# Fitting a minibinder to a thioredoxin domain

A glycine sits in the middle of a helix on this target, leaving a gap in a surface otherwise rich in arginines. The target is a thioredoxin domain-containing protein from Bacteroidota, possibly one domain of a larger chain, and the binder is an 89-residue minibinder.

Target sequence: MKKFSLFALIYLVVVTSSAQTQLPSVQLSTLKGETISSTALLNDKVPVVISFWSTICKPCIEELNAFKDQWAKWQKEVNFQLVAVSTDDARSVARVRGFAASREWPFTILLDKNQDFKRALNVNSIPQLYIIGTDGKIVYSHIGYTPGSETKVLEVLKGL

Starting binder: QVTEEDLYYYFLYFEKYYEYYDEYDYLFYQYLRFYDYFYKQNGGSAENDPDLQDMLRLLMRVAEEGPENFDFDELDAALAKLIDKYLAQ

Co-folded model of the target and the binder:
Amino acid sequence: MKKFSLFALIYLVVVTSSAQTQLPSVQLSTLKGETISSTALLNDKVPVVISFWSTICKPCIEELNAFKDQWAKWQKEVNFQLVAVSTDDARSVARVRGFAASREWPFTILLDKNQDFKRALNVNSIPQLYIIGTDGKIVYSHIGYTPGSETKVLEVLKGL
Amino acid sequence: QVTEEDLYYYFLYFEKYYEYYDEYDYLFYQYLRFYDYFYKQNGGSAENDPDLQDMLRLLMRVAEEGPENFDFDELDAALAKLIDKYLAQ
Repeated sequence: MKKFSLFALIYLVVVTSSAQTQLPSVQLSTLKGETISSTALLNDKVPVVISFWSTICKPCIEELNAFKDQWAKWQKEVNFQLVAVSTDDARSVARVRGFAASREWPFTILLDKNQDFKRALNVNSIPQLYIIGTDGKIVYSHIGYTPGSETKVLEVLKGL
Repeated sequence: QVTEEDLYYYFLYFEKYYEYYDEYDYLFYQYLRFYDYFYKQNGGSAENDPDLQDMLRLLMRVAEEGPENFDFDELDAALAKLIDKYLAQ
């Protein structure tokens, strides 16, 4: 049986004013299999860009590559973290690691293996991105990616 | 009978035109990139690395069968061995 029979994205495009205003507390995994709390992302006291992706999501990977391409420039302009949260299941950990390594992605990769973070943030389609302020509040979000739209993320970060 | 040379041409073609391919072809291209990365980590040779040779053989099968017809769990297992060897923690 082919595991990719449902490769088509099932979209329920939900444009929400999210009821969630704070970063939810869930358990995530590092690429080495260590468990960390999502609230630990606030420990460095800089804004956090959270990008939900998967290894089968072409536009997700395009967005992350765009962040990689801008990385050196943006790091000079504003102090922030980027955390790419994979929604791939536990069987795909090698693939997630392969993407990060072969593309030399400089940002943090975490795994939402049980999809608890995805559910807590009402992520119903990917790519979906959040910017979290230093106080843990969600200050920006968007769904989807088109080339160039990543520049809005920098604009928001500069206004914090 | 897909050859290593055929895979090289697939890799070059995908690298130029990947934005126009469906999800299966795009995913196949990613495994070609994974192989290329580890191949280079081994000095640009699969000689004397059976894990690279195994990955190459699987990639030739994907090209022959079509990526939409291939069970990528086999590729993920081969990839995990390369990760453990070349990206030791």

The glycine is the target's G98, flanked along its helix by R95, R97, F99 and R103. The binder meets this helix with its own second and fourth helices, and also reaches the target's T55, I56 and K58. Each variant makes swaps in the running best and is compared with it. All structures and outcomes here are predictions from a model, untested in the lab.

## Variant 1

Q: What happens with E to K at position 23 and Y to H at position 26?

A: Predicted affinity falls steeply, and the starting design stays. In the binder's second helix, E23 grazes the target's I56 and Y26 rests against its K58. The variant has no reliable pose, so we can only infer that a smaller ring, or extra positive charge near a basic surface, fits badly.

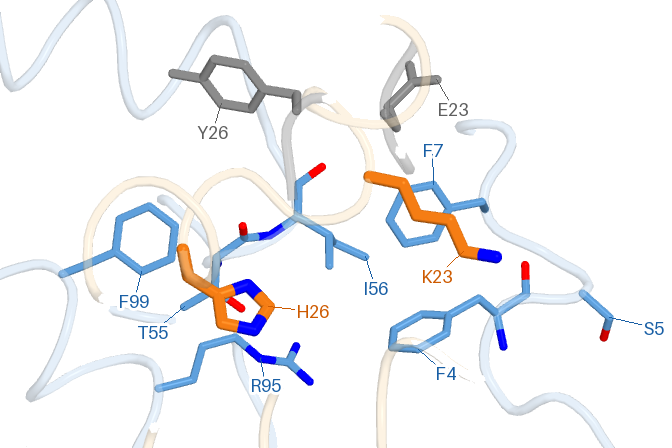
Binder swaps E23K and Y26H overlaid on the starting pose near target T55, I56 and R95, with old side chains gray, new ones orange and target residues blue. Throughout, dashed lines are the polar contacts of just the one model drawn; the description keeps to bonds found in a majority of the models.

## Variant 2

Q: How about D to E at position 71 and A to E at position 80?

A: This variant is predicted to bind better and becomes the running best. In the fourth helix, A80 hardly reaches the target's A94. E80 lies against it, hydrogen-bonds to its backbone and forms a salt bridge with the target's R97, although binder D76 loses its bridge to target R95. Loop position 71 makes no lasting contact either way, so E80 is the likelier cause.

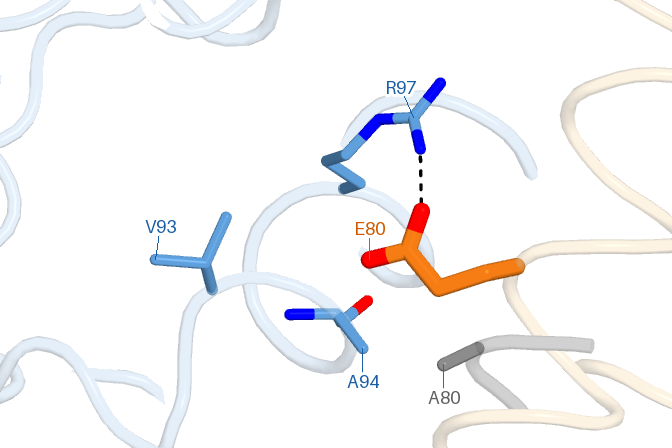
Binder swap A80E beside target V93, A94 and R97.

## Variant 3

Q: What follows from D to M at position 36 and L to E at position 87?

A: The predicted effect is positive, and both swaps are kept. Binder L87 leans on the target's A101, whereas E87 pairs with the target's K32 and R97. An acid plausibly suits these positive neighbors better than leucine. Position 36 has no steady contact before or after, though an indirect contribution is possible.

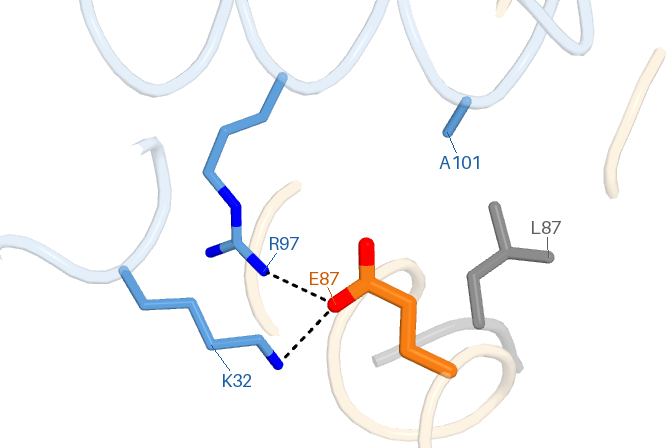
Binder swap L87E with target K32, R97 and A101.

## Variant 4

Q: What do Y to L at position 26 and I to Q at position 83 do?

A: The binder is much less likely to bind, by the model, and the swaps are dropped. Binder Y26 now covers the target's I56 and hydrogen-bonds to its T55 backbone, while binder I83 sits against target R97. Leucine lacks the ring and hydroxyl, and glutamine makes a greasy contact polar. With no dependable new pose, either could be responsible.

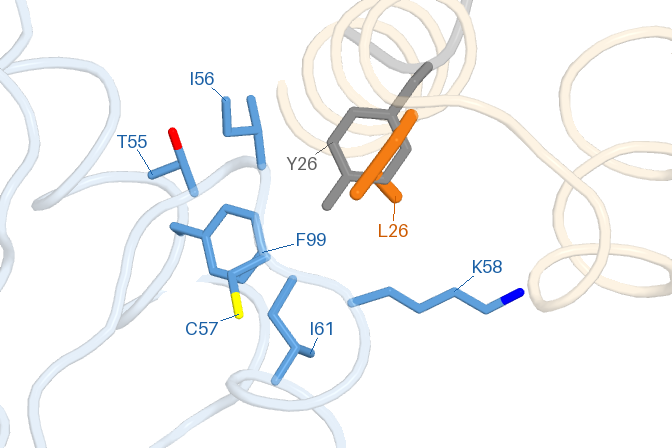
Binder swap Y26L near target T55, I56 and K58.

## Variant 5

Q: And R to Y at position 33 with I to V at position 83?

A: Predicted affinity is about level, so the running best stands. Binder R33 sits close to a like charge, the target's R103, while Y33 lies against target S102 and R103 without that repulsion. V83 keeps the contact with target R97 and adds A101. Both swaps may be neutral, or they may cancel out.

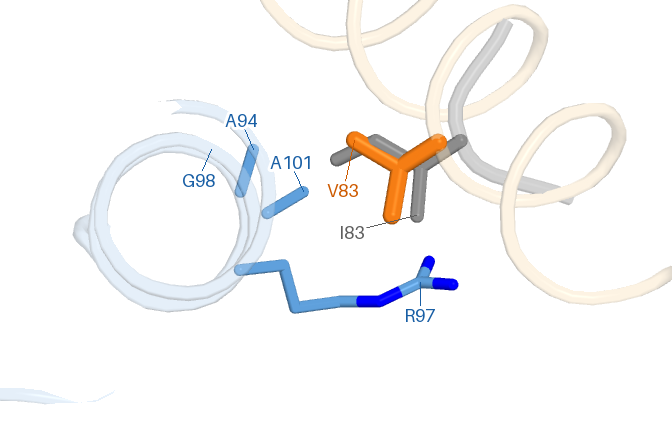
Binder swap I83V among target A94, R97 and A101.

## Variant 6

Q: What comes of L to I at position 27 and R to Q at position 33?

A: Predicted affinity rises, giving a new running best. Binder position 27 touches the target's R95 with either side chain. Q33 replaces the repulsion at target R103 with a hydrogen bond, a plausible source of the gain. Meanwhile, binder Q30 shifts its hydrogen bonding from R103 to the target's R95 and T55 backbone, and binder Y26 lets go of T55.

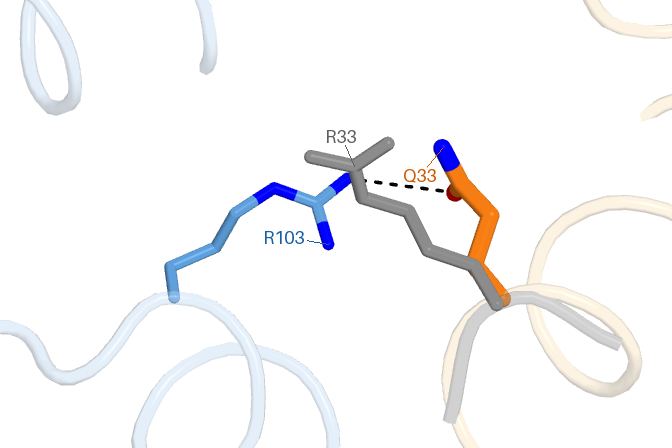
Binder swap R33Q next to target R103.

## Variant 7

Q: What about I to L at position 27 and Q to K at position 33?

A: The pair is predicted to bind worse and is set aside. Binder L27 still meets the target's R95, but K33 puts a positive charge back beside target R103 in place of a hydrogen bond. Binder Y18 also loses hold of target K58. Repulsion is a reasonable explanation, though position 27 has changed in step with position 33.

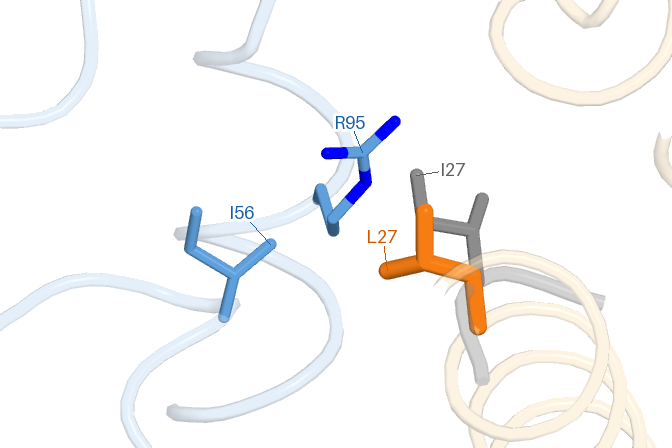
Binder swap I27L near target I56 and R95.

## Variant 8

Q: How does the binder take Y to F at position 26 and Y to L at position 37?

A: The predicted effect is strongly negative, and neither swap stays. Binder F26 keeps the target's I56 and K58 and adds I61. Binder L37 still touches target A101 and S102, but loses the tyrosine's contact and hydrogen bond with target E104. That loss may matter, although the contacts hardly explain so large a drop.

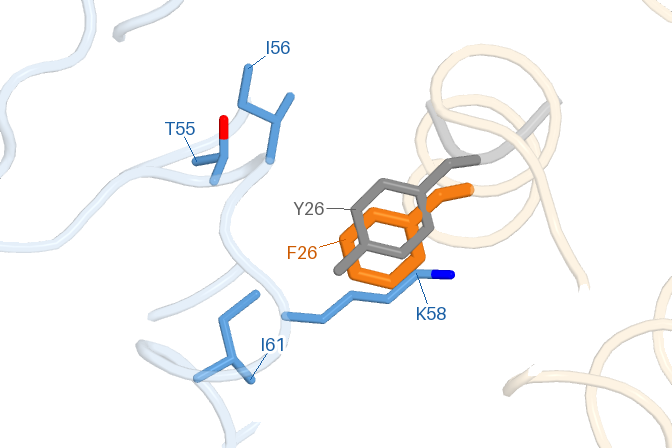
Binder swap Y26F with target I56, K58 and I61.

## Variant 9

Q: What happens with Y to D at position 31 and F to S at position 34?

A: Predicted affinity drops sharply, leaving the running best unchanged. Binder Y31 lies along the target's R95, and binder F34 spans target R95, G98 and F99, where glycine leaves room for a ring. The model cannot place the variant with confidence. Removing both rings probably strips away more packing than an acid near arginine can repay.

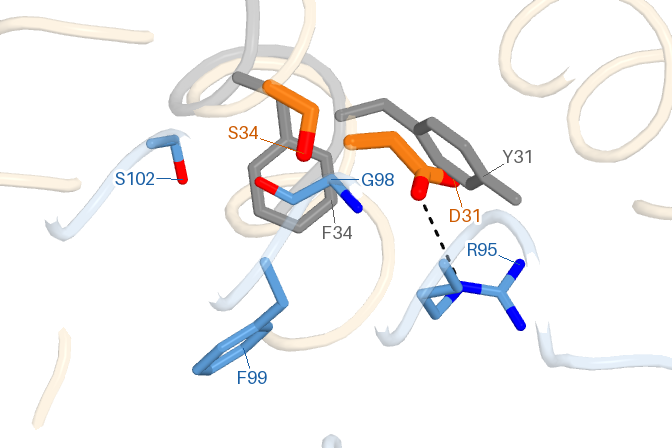
Binder swaps Y31D and F34S by target R95, G98 and F99.

## Variant 10

Q: What do L to P at position 79 and E to Y at position 80 bring?

A: This variant is predicted to bind far worse and is discarded. Binder L79 and E80 both rest on the target's A94, and E80 pairs with its R97. No trustworthy pose emerges, but proline tends to disrupt a helix like this one, and tyrosine cannot make the salt bridge.

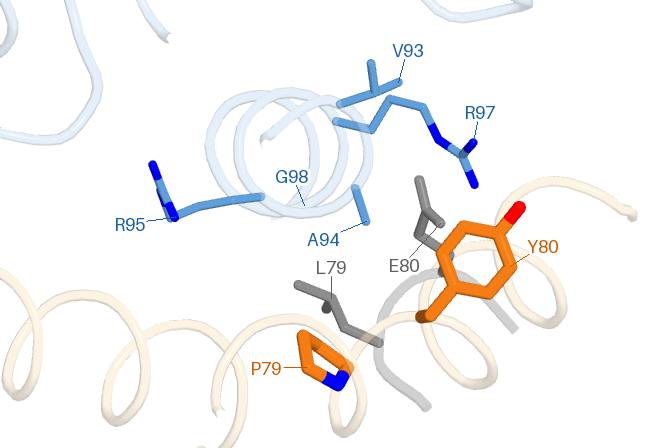
Binder swaps L79P and E80Y near target A94, R95 and R97.

## Variant 11

Q: How about Q to A at position 30 and F to S at position 38?

A: By the model, binding becomes far less likely, so both swaps are left behind. Binder A30 touches the target's R95 and F99 but cannot make glutamine's hydrogen bonds to R95 and the T55 backbone. Binder F34 also slips off R95 and F99. F38 only brushes target A101 and S38 has no steady contact, though that ring may support the binder's own fold.

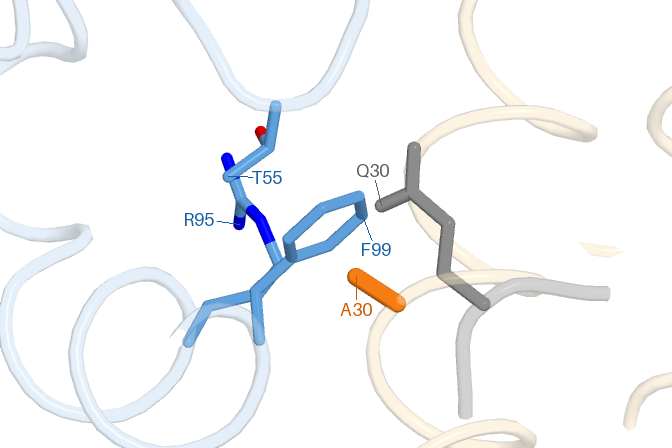
Binder swap Q30A with target T55, R95 and F99.

## Variant 12

Q: What follows from E to F at position 80 and D to Q at position 84?

A: Predicted affinity falls, and the running best holds. Both binder acids form salt bridges with the target's R97. F80 instead lies across target V93, A94 and R97, while Q84 makes no lasting contact. The added hydrophobic packing apparently fails to make up for the lost charge pairing.

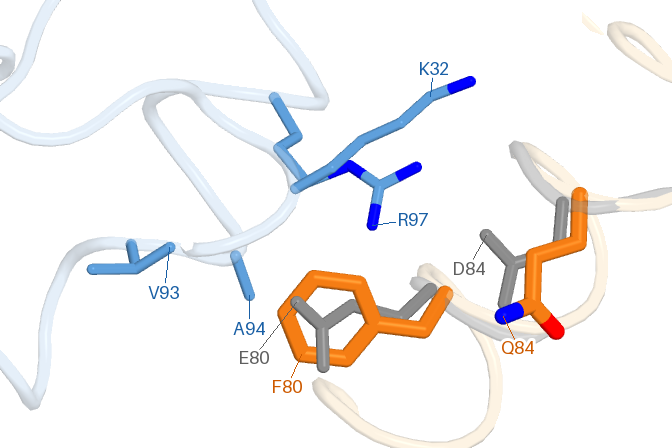
Binder swaps E80F and D84Q near target V93, A94 and R97.

## Variant 13

Q: And Y to F at position 31 with Q to M at position 33?

A: The predicted effect is large and negative, and the pair is not kept. Binder Y31 loses its hydroxyl beside the target's R95, and methionine cannot reproduce Q33's hydrogen bond to target R103. Without a reliable pose, it is unclear why such modest changes cost so much.

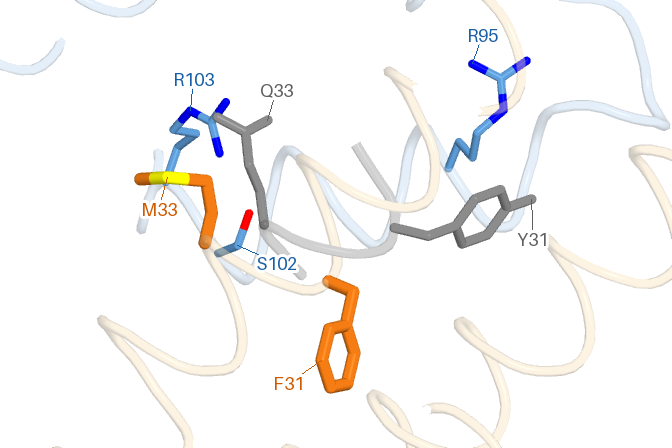
Binder swaps Y31F and Q33M overlaid on the running best's pose, by target R95, S102 and R103.

## Variant 14

Q: What comes of F to H at position 34 and E to D at position 87?

A: The binder is predicted to bind much worse, so neither swap carries forward. Binder H34 stays on the target's G98 and F99 and hydrogen-bonds to its S102, but leaves R95. The shorter D87 scarcely reaches target R97, losing the salt bridge. Both side chains may be too short for these spots.

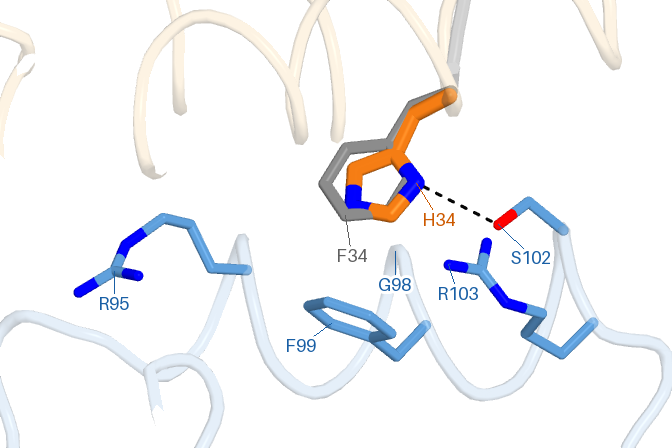
Binder swap F34H among target R95, G98, F99 and S102.

## Variant 15

Q: What do Y to M at position 26 and F to S at position 34 do?

A: Predicted affinity falls a long way, and the running best remains. Binder M26 retains the target's I56 and K58. Binder S34 hydrogen-bonds to the backbone of target G98 and F99 but gives up the packing on R95 and F99. Binder Q33 and Y37 lose their hydrogen bonds too, suggesting that the ring at 34 helps seat the whole helix.

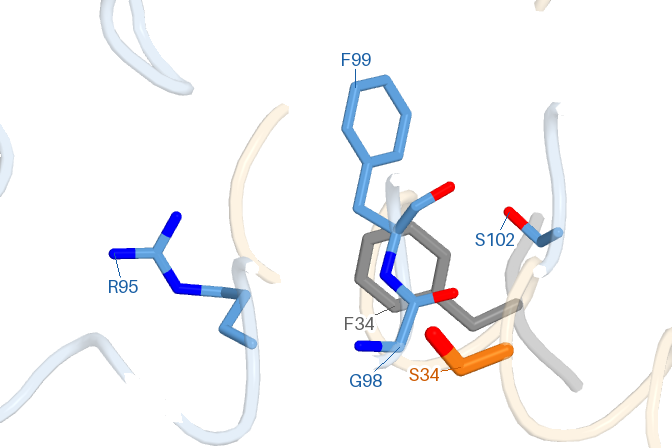
Binder swap F34S with target R95, G98 and F99.

## What this target wants

The best design overall is variant 6, predicted to bind far better than the start, with a confidently modelled interface. It carries L27I, R33Q, D36M, D71E, A80E and L87E.

Final binder: QVTEEDLYYYFLYFEKYYEYYDEYDYIFYQYLQFYMYFYKQNGGSAENDPDLQDMLRLLMRVAEEGPENFEFDELDAALEKLIDKYEAQ

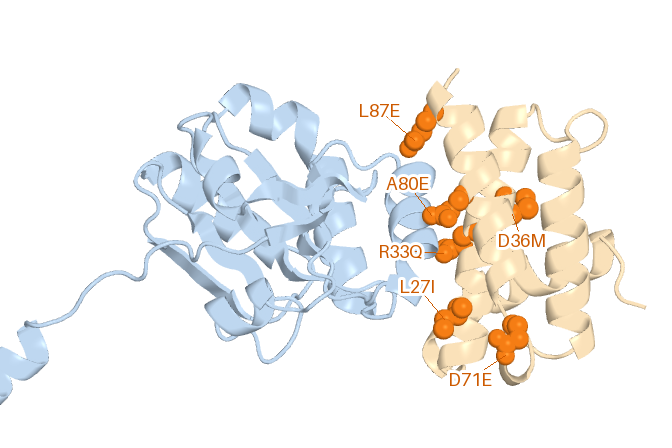
The final complex, with the target pale blue, the binder pale orange and side chains that differ from the start as orange spheres.

Swaps always come in pairs here, so preferences at single positions are inferences. On the binder's second helix, the predictions favor F34 over the target's G98 and F99, with Y26 on target I56 and K58, I27 and Y31 on target R95, and Y37 reaching target E104. They favor neutral hydrogen-bonding side chains between these rings: Q30 for the target's T55 and R95, and Q33 for its R103.

On the fourth helix, they favor the acids E80, D84 and E87 around the target's R97, with hydrophobic L79 and I83 against its A94 and A101. They disfavor positive charge facing the target's R103, smaller side chains in place of the aromatic rings, proline within the helix, and shortening or neutralizing the acids that reach R97.